The target is segregation and condensation protein B from Selenomonadaceae, possibly a single domain of it.

Target sequence: MMKENESSRQGELSREATLEAVLFAAGNPLPLSGIAAVMDCEESEVVELARSLQAKLTSEGSGLTVQKVAGGYQLVTRPEAYATVERLSQVTDRHLSAPTMETLSIIAFKQPITKPEIEQLRGVRVERALAKLLELGLICELGRKQVIGRPILYGTTATFLRCFGLDSLDDLPQLPAEDPAVRLELEAEAAGQSGKVDSAAEKDSPAEDSAKP

Starting binder, a 65-residue minibinder: MSIREKFRELLKEAREEVKKDPGSEEPHPHLLLLYIAAIAYALLVGDPDFAEELIEDYEEWVEER

A model of the two together, with the target as the first chain:
């Protein structure tokens, strides 16, 4: 049993408990830099505190855990509670419309992403699809991109993970690479020859916190 | 085998797995996940014909269930 207790002042929350309170109060994913700013510490310390909090919640048998989603952290229910928690919501009713499904697909795999970026990929306006996804709780606002106009960044939520049977965003399947060079290989494959290239090559977009740590 | 064909095979297999569960009326998380992955792929590589195919396939699956 590790005794890391009590190095903090009694009467004040430990930094681990403070992180728990911050994540609870936020209710949605917080970006790593935002958490670090609120807690007045380095991002590396936030990562370690999140890991420690997750371990503590697990060892204590909590119904909650810390999950890394869409470039930040969120306090979420544990997978073992999914069936019970699902009864609170009707969002698992089966049918998303085609525009909503397409928009969700893009956000799931390109988050954090802005409305203009989604519209560029879809070729149409997406305001209604975004509003529906926000209403269903499948996506949330993650902050604003640091460009002119400061558009809102979107990402998926813990509800998305539950609905799609994922323990974390790391469980999303890897898409084939979006690189133009890969497109040339795909055309070569269609001609009946598979060019064996490293299958793990640069499939990542610049978006942080996508799949595997 | 092309990436389109790989997705078609994965979706066919997943749909068959769902049919083996006769009490299955719930959304099938793994099948849904395959649909959003395939649709995302089609949109990101600029393949609207495949995206339309996938959407029609998804809508038929929903209607038939």
């Amino acid at each position: 049993m590790m005794k890391e207790n009590e190095s903090s002042r009694q009467g004040e929350l430990s930094r681990e408990a403070t992180l728990e309170a911050v994540l609870f109060a936020a209710g949605n994913p917080l970006p790593l830099s935002g958490i670090a700013a609120v807690m007045d510490c380095e991002e590396s310390e936030v990562v370690e505190l999140a890991r420690s909090l997750q371990a503590k919640l697990t060892s204590e048998g909590s119904g909650l855990t810390v999950q890394k989603v869409a470039g930040g952290y969120q306090l979420v229910t544990r997978p073992e509670a999914y069936a019970t928690v699902e009864r609170l919501s009707q969002v698992t009713d089966r049918h998303l419309s085609a525009p909503t499904m397409e928009t969700l697909s893009i956000i799931a795999f390109k988050q954090p992403i802005t409305k203009p970026e989604i519209e560029q990929l879809r070729g149409v306006r997406v305001e209604r699809a975004l509003a529906k996804l926000l209403e269903l709780g499948l996506i949330c606002e993650l902050g604003r991109k640091q460009v002119i106009g400061r558009p809102i960044l979107y990402g998926t939520t813990a509800t998305f993970l539950r609905c799609f049977g994922l323990d974390s965003l790391d469980d999303l399947p890897q898409l084939p690479a979006e690189d133009p060079a890969v497109r040339l290989e795909l055309e070569a494959e269609a001609a009946g020859q598979s060019g064996k290239v490293d299958s793990a090559a640069e499939k990542d977009s610049p978006a942080e916190d996508s799949a595997k740590p | 085998m092309s990436i389109r064909e790989k997705f078609r095979e994965l979706l066919k297999e997943a749909r068959e797995e769902v049919k083996k569960d006769p009490g299955s009326e719930e959304p099938h998380p793994h099948l849904l996940l395959l649909y959003i992955a395939a649709i995302a792929y089609a949109l990101l590589v600029g393949d609207p014909d495949f995206a339309e195919e996938l959407i029609e396939d998804y809508e038929e699956w929903v209607e038939e269930r």

The structures and the binding outcomes described here are all computed, none measured, and experiments might show something different.

The first design carried Glu25Lys + Leu32Val, both on the binder's second helix. This mutant was predicted to bind the target less avidly than the template, so the starting binder stayed in place. Residue 25 had no steady contact with the target before or after. Leu32 packed against the target's Phe164, and the shorter Val32 still did. The binder shifted in its modelled pose, with Ile36 losing the target's Phe160 and Ala37 gaining Pro173. Val's smaller greasy surface may have filled the space beside Phe164 less well, though the paired substitution leaves that open.

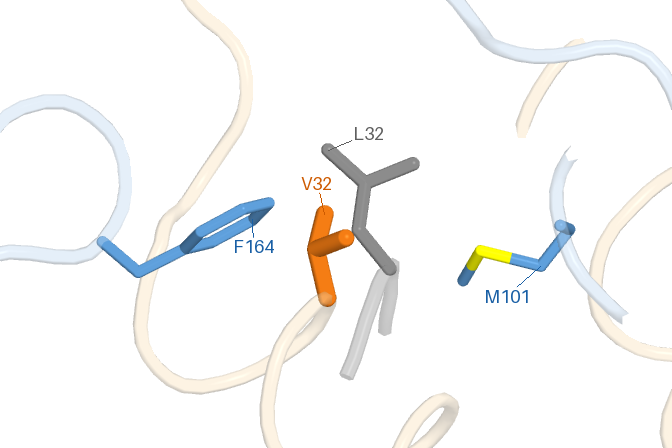
Close-up of Leu32Val beside the target's Met101 and Phe164, with the old side chain in gray, the new one in orange and the target's residues in blue. These views use one predicted model apiece and draw its polar contacts as dashes; only those that persist from model to model count as bonds in the text.

Next came Gly23His in the loop before helix 2, Ile36Leu on helix 2 and Val62Glu on helix 3. Relative to the template, Gly23His + Ile36Leu + Val62Glu made the predicted interaction with the target stronger, and all three were carried forward. Leu36 kept Ile36's contacts with Met101, Ser105, Phe109, Phe160 and Phe164, along with its backbone hydrogen bond to Ser105, and added Leu104. Glu62 still packed on His95, where an acidic group is plausibly a better partner than Val. His23 touched nothing steadily, and the three effects cannot be separated.

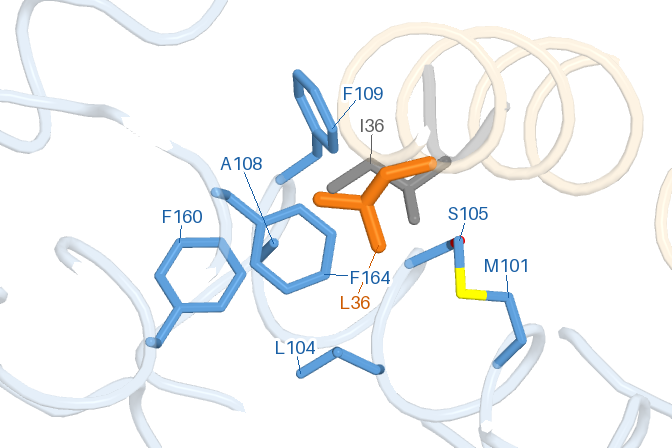
Close-up of Ile36Leu among the target's Met101, Leu104, Ser105, Ala108, Phe109, Phe160 and Phe164.

Three helix 2 positions changed together in the following design. The Pro27Val + Leu33Phe + Tyr41Phe variant was a clear drop, predicted to bind the target far worse, and it was set aside. In the template, Leu33 packed on Phe164, Leu166 and Pro173, Tyr41 packed on Pro176, and Pro27 had no steady contact. The model could not place the new binder reliably, so its contacts cannot explain the loss. The bulkier aromatic ring at position 33 may have been hard to fit in Leu's place.

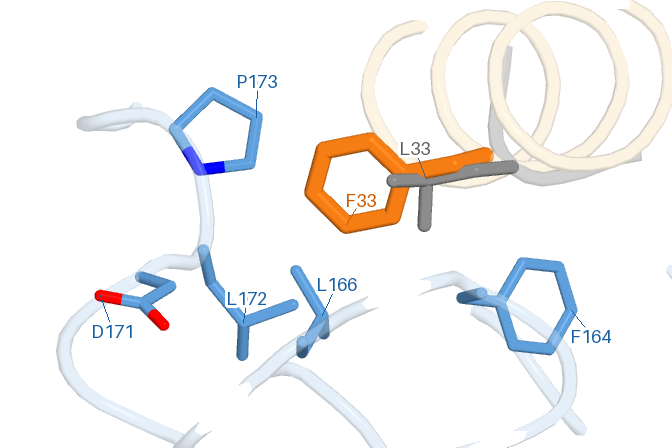
Close-up of Leu33Phe near the target's Phe164, Leu166, Asp171, Leu172 and Pro173.

For Val45Ile + Arg65Glu, predicted binding to the target was lower, and the template was kept. Position 45, toward the end of helix 2, went from no steady contact to a faint touch on Ala177. Arg65, at the chain's end, had only grazed His95, and Glu65 lost even that. These changes are too small to account for the result.

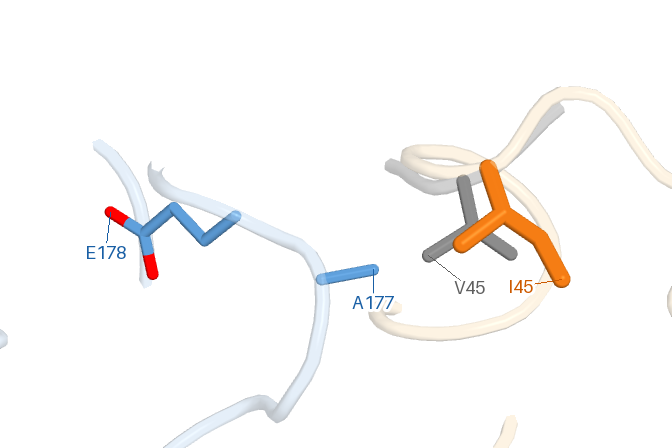
Close-up of Val45Ile near the target's Ala177 and Glu178.

Incorporating Pro27Gln + Tyr35Phe + Tyr41Leu, all on helix 2, was predicted to reduce affinity greatly, and none was kept. Gln27 made no steady contact. Phe35 kept a light touch on Met101 but lost the one on Ser105. Leu41 held Pro176 and added Ala177 and Leu186, while Arg4 reached Glu189 and Ile39 gained Met101. As the pose shifted, however, Ile3 came away from Pro176 and Glu59 from Ala98. New contacts evidently did not ensure better predicted binding; the displaced ones may have mattered more.

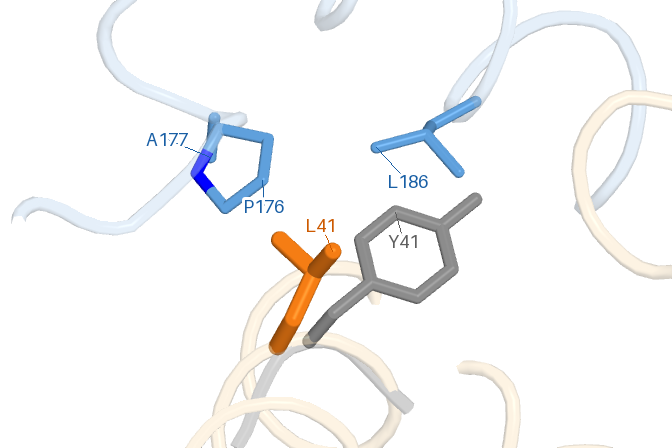
Close-up of Tyr41Leu beside the target's Pro176, Ala177 and Leu186, with the old binder laid onto the new pose.

Introducing Leu32His + Tyr35Lys + Val45Ser into helix 2 lowered the binder's predicted affinity for the target sharply, and the template stood. Leu32 had packed on Phe164, Tyr35 had lightly touched Met101 and Ser105, and Val45 had no steady contact. No trustworthy pose emerged for the new design. Replacing greasy Leu32 with a more polar side chain beside Phe164 is a likely contributor, but it was not tested alone.

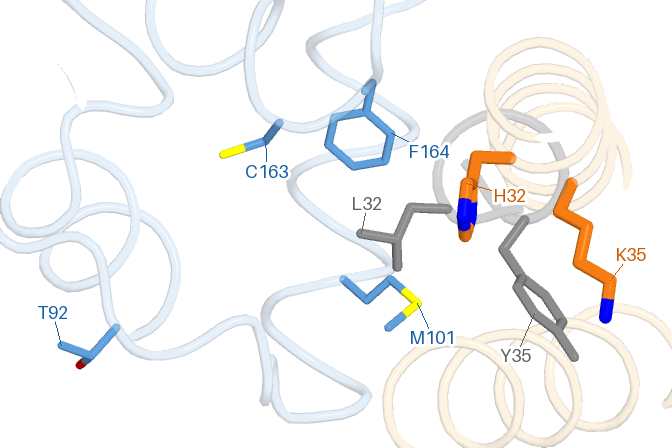
Close-up of Leu32His and Tyr35Lys near the target's Thr92, Met101, Cys163 and Phe164.

The Ile3Leu + Ala40Trp + Tyr41Lys mutant was predicted to bind the target much less avidly than the template, and it was dropped. On helix 1, Leu3 exchanged Pro176 for Val182. On helix 2, Trp40 kept Ser105 and Phe109 and added Ile106, Lys110 and Leu121, but Lys41 lost Tyr41's packing on Pro176 and only brushed Leu175 and Leu186. The binder shifted, and Leu36 lost Met101, Phe109 and Phe160. Trp's bulk may have pushed the helix out of place, costing more than its own contacts returned.

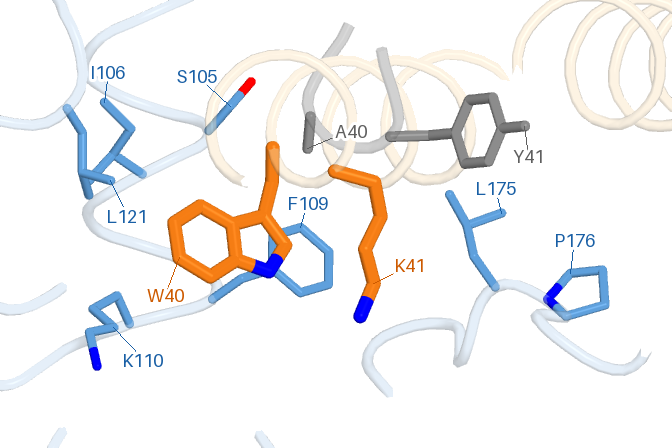
Close-up of Ala40Trp and Tyr41Lys near the target's Ser105, Ile106, Phe109, Lys110, Leu121, Leu175 and Pro176.

Relative to the template, Leu36Phe + Glu62Lys made the predicted interaction with the target far weaker, so Leu36 and Glu62 remained. Phe36 kept Met101, Leu104, Phe160 and Phe164 but lost Ser105, including the backbone hydrogen bond, and Phe109. Lys62 left His95 to pack on Asp93 and Arg94, with a side-chain hydrogen bond to Asp93's backbone. Tyr58 also turned to Asp93, giving up its hydrogen bond to Leu96's backbone. Placing Lys beside Arg94 brought two positive charges together, which may have added to the cost.

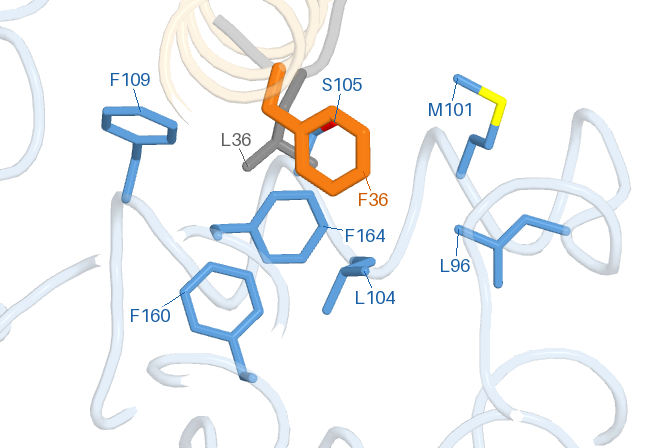
Close-up of Leu36Phe among the target's Leu96, Met101, Leu104, Ser105, Phe109, Phe160 and Phe164.

A single substitution on helix 3 followed. The Ile55Asp variant was a keeper, predicted to bind the target better, and it became part of the template. Asp55 still packed on Ala98 and Glu102, as Ile55 had, although its negative charge lay close to that of Glu102. Nearby, Tyr58 gained packing on Ala98, and Glu59's side chain gained a hydrogen bond to Ala98's backbone. Those neighboring contacts may have outweighed the unfavorable pairing of charges.

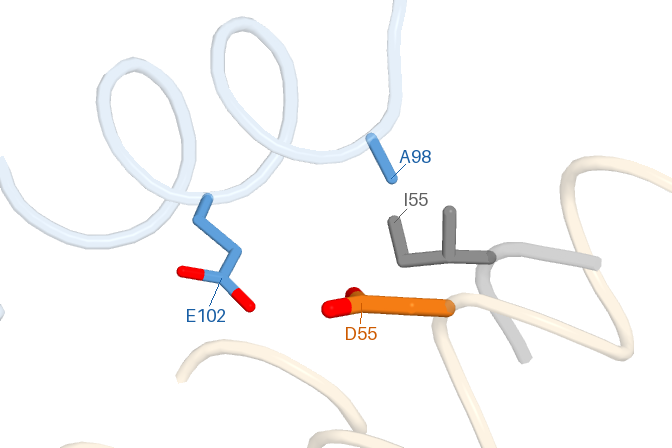
Close-up of Ile55Asp beside the target's Ala98 and Glu102.

For Leu36Phe + Asp55Asn + Arg65Asp, predicted binding to the target was far lower, and the template was unchanged. Leu36 had its broad hydrophobic contacts and backbone hydrogen bond to lose, Asp55 its packing on Ala98 and Glu102, and Arg65 only light touches on Arg94 and His95. The modelled pose was too uncertain to show which of these were lost. Phe36 had now appeared in two poor designs, each time with other changes, so its larger ring remains a suspect rather than a proven cause.

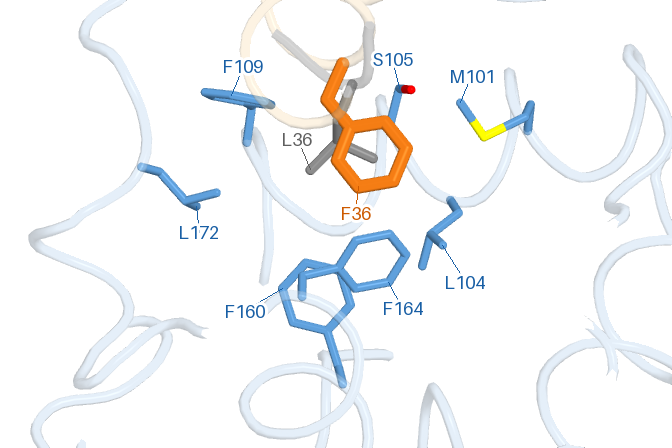
Close-up of Leu36Phe near the target's Met101, Leu104, Ser105, Phe109, Phe160, Phe164 and Leu172.

Incorporating Ile3Lys + Ile39His + Leu43Met was predicted to reduce affinity strongly, and the template stayed. Lys3, on helix 1, only grazed Pro176, where Ile3 had packed. On helix 2, His39 kept Glu102 but lost Ser105, while Met43 held both Glu102 and Ile106. Swapping two greasy residues for a charged and a polar one probably weakened the packing, with Met43 the less obvious culprit.

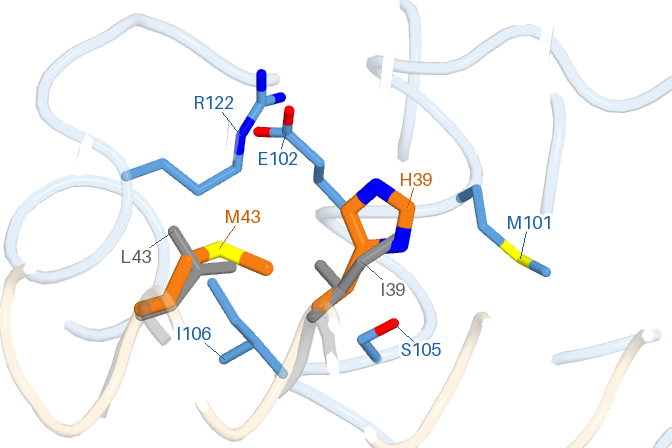
Close-up of Ile39His and Leu43Met near the target's Met101, Glu102, Ser105, Ile106 and Arg122.

Introducing Leu36Met + Leu43Ala + Arg65Asp into the binder lowered its predicted affinity for the target, and the earlier residues were retained. Met36 kept most of Leu36's packing but lost Phe109 and the backbone hydrogen bond to Ser105. Ala43 held Ile106 but not Glu102, and Asp65 lost Arg65's faint touches on Arg94 and His95. Ala's small side chain offers less surface than Leu, a plausible part of the loss.

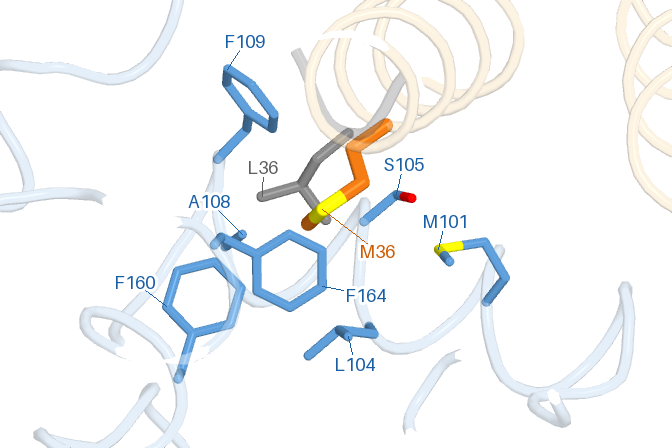
Close-up of Leu36Met among the target's Met101, Leu104, Ser105, Ala108, Phe109, Phe160 and Phe164.

The Ile3Pro + Pro29Gln mutant was predicted to bind the target more avidly than the template, and both substitutions were carried forward. Pro3, on helix 1, still packed on Pro176. At position 29 on helix 2, Pro had packed on Phe164; Gln29 kept that contact, added Gly165 and formed a side-chain hydrogen bond to the backbone of Arg162. That polar contact, unavailable to Pro's side chain, may explain some of the gain, though the pair was not separated.

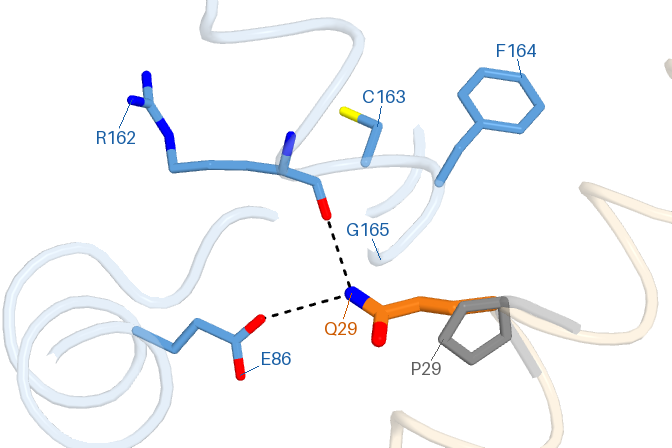
Close-up of Pro29Gln near the target's Glu86, Arg162, Cys163, Phe164 and Gly165.

Relative to the template, Phe7Met on helix 1 made the predicted interaction with the target neither stronger nor weaker, so Phe7 was left in place. Both side chains packed on Pro176, despite a shift in the pose. Met is also hydrophobic, which probably let it stand in for the aromatic ring.

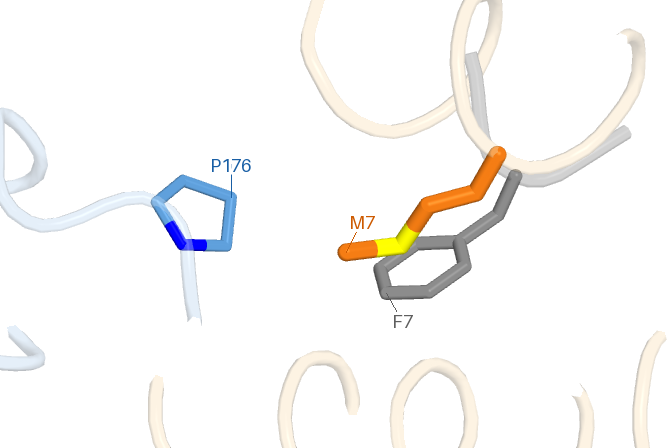
Close-up of Phe7Met beside the target's Pro176.

The Gln29Phe + Leu36Gly + Ala40Ser variant, changed only on helix 2, was a drop, predicted to bind the target far worse, and the template survived intact. At stake were Gln29's hydrogen bond to Arg162's backbone, Leu36's wide hydrophobic contact and Ala40's packing on Ser105 and Phe109. The new pose could not be trusted, so the losses cannot be traced. Gly36 has no side chain to fill Leu36's place, a likely but unisolated weakness.

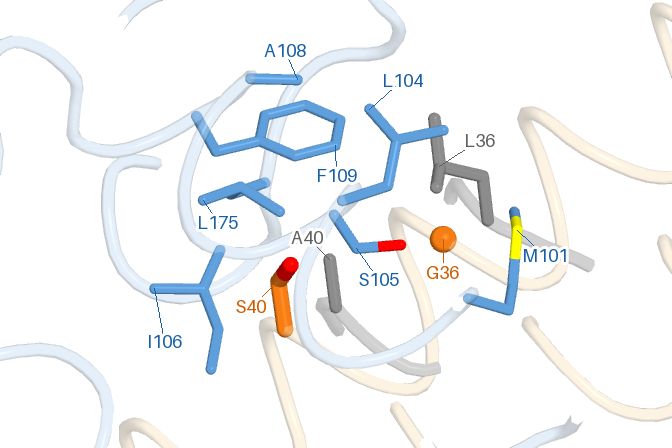
Close-up of Leu36Gly and Ala40Ser near the target's Met101, Leu104, Ser105, Ile106, Ala108, Phe109 and Leu175.

For Glu25Gln + Tyr35Glu + Glu62Pro, predicted binding to the target was far lower, and none was adopted. Gln25 lost a slight touch on Val91, and Glu35 still only grazed Met101. On helix 3, Pro62 packed on His95 but lost Glu62's hydrogen bond to it. Elsewhere, Ile39 gained Met101, but Ala37 lost Phe109 and Asp55 lost both Ala98 and Glu102. Pro's side chain cannot replace Glu's polar contact, which may be part of the reason.

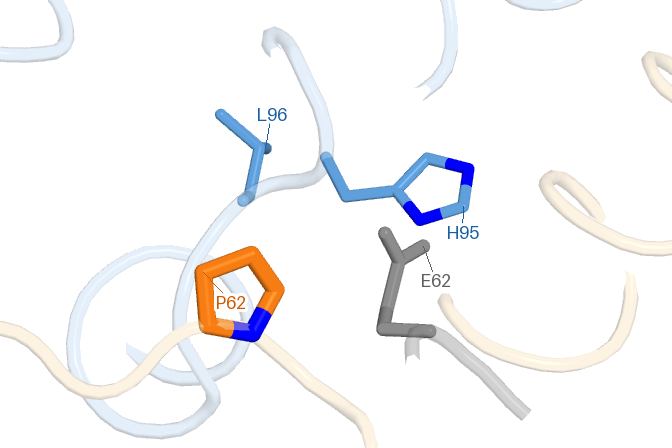
Close-up of Glu62Pro near the target's His95 and Leu96, with the old binder laid onto the new pose.

The best design was therefore the template carrying Ile3Pro, Gly23His, Pro29Gln, Ile36Leu, Ile55Asp and Val62Glu, predicted to bind far better than the starting binder.

Final binder sequence: MSPREKFRELLKEAREEVKKDPHSEEPHQHLLLLYLAAIAYALLVGDPDFAEELDEDYEEWEEER

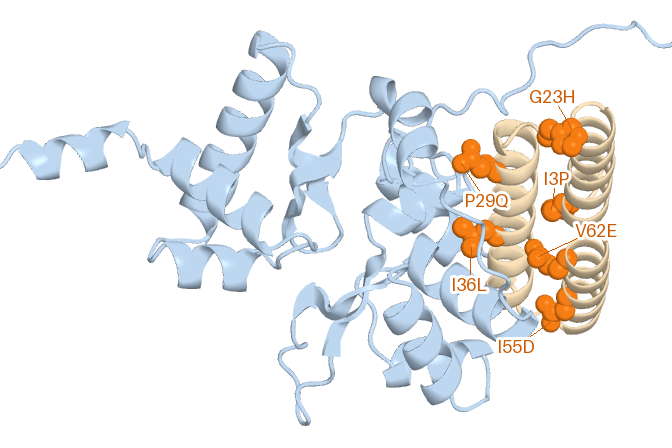
The whole final complex, with the target in pale blue, the binder in pale orange and the side chains that differ from the start as orange spheres.

For this target, the predictions favor a hydrophobic core on binder helix 2. Leu36 is central, meeting the target's Met101, Leu104, Phe109, Phe160 and Phe164; Phe, Met and Gly there all appeared in weaker designs, though never alone. Leu32 and Leu33 suit the area around Phe164, and Ile39, Ala40 and Leu43 suit the stretch from Glu102 to Phe109. Polar, much larger or much smaller replacements at these positions came only in losing combinations. Tyr41 is worth keeping beside Pro176, since Phe, Leu and Lys all arrived in much poorer designs. Pro3 also suits Pro176, while position 7 accepts Phe or Met.

Around this core, the predictions favor selected polar groups: Gln29 at the backbone of Arg162, Glu62 at His95, and Tyr58 and Glu59 at the backbones of Leu96 and Ala98. Asp55 is the one improvement tested alone, despite its closeness to Glu102, so it should not be read as a general case for acids there. Lys or Pro at position 62 is best avoided, with the caution that each was tried alongside other changes. Above all, the predictions favor keeping the existing contacts over adding bulk to gain new ones.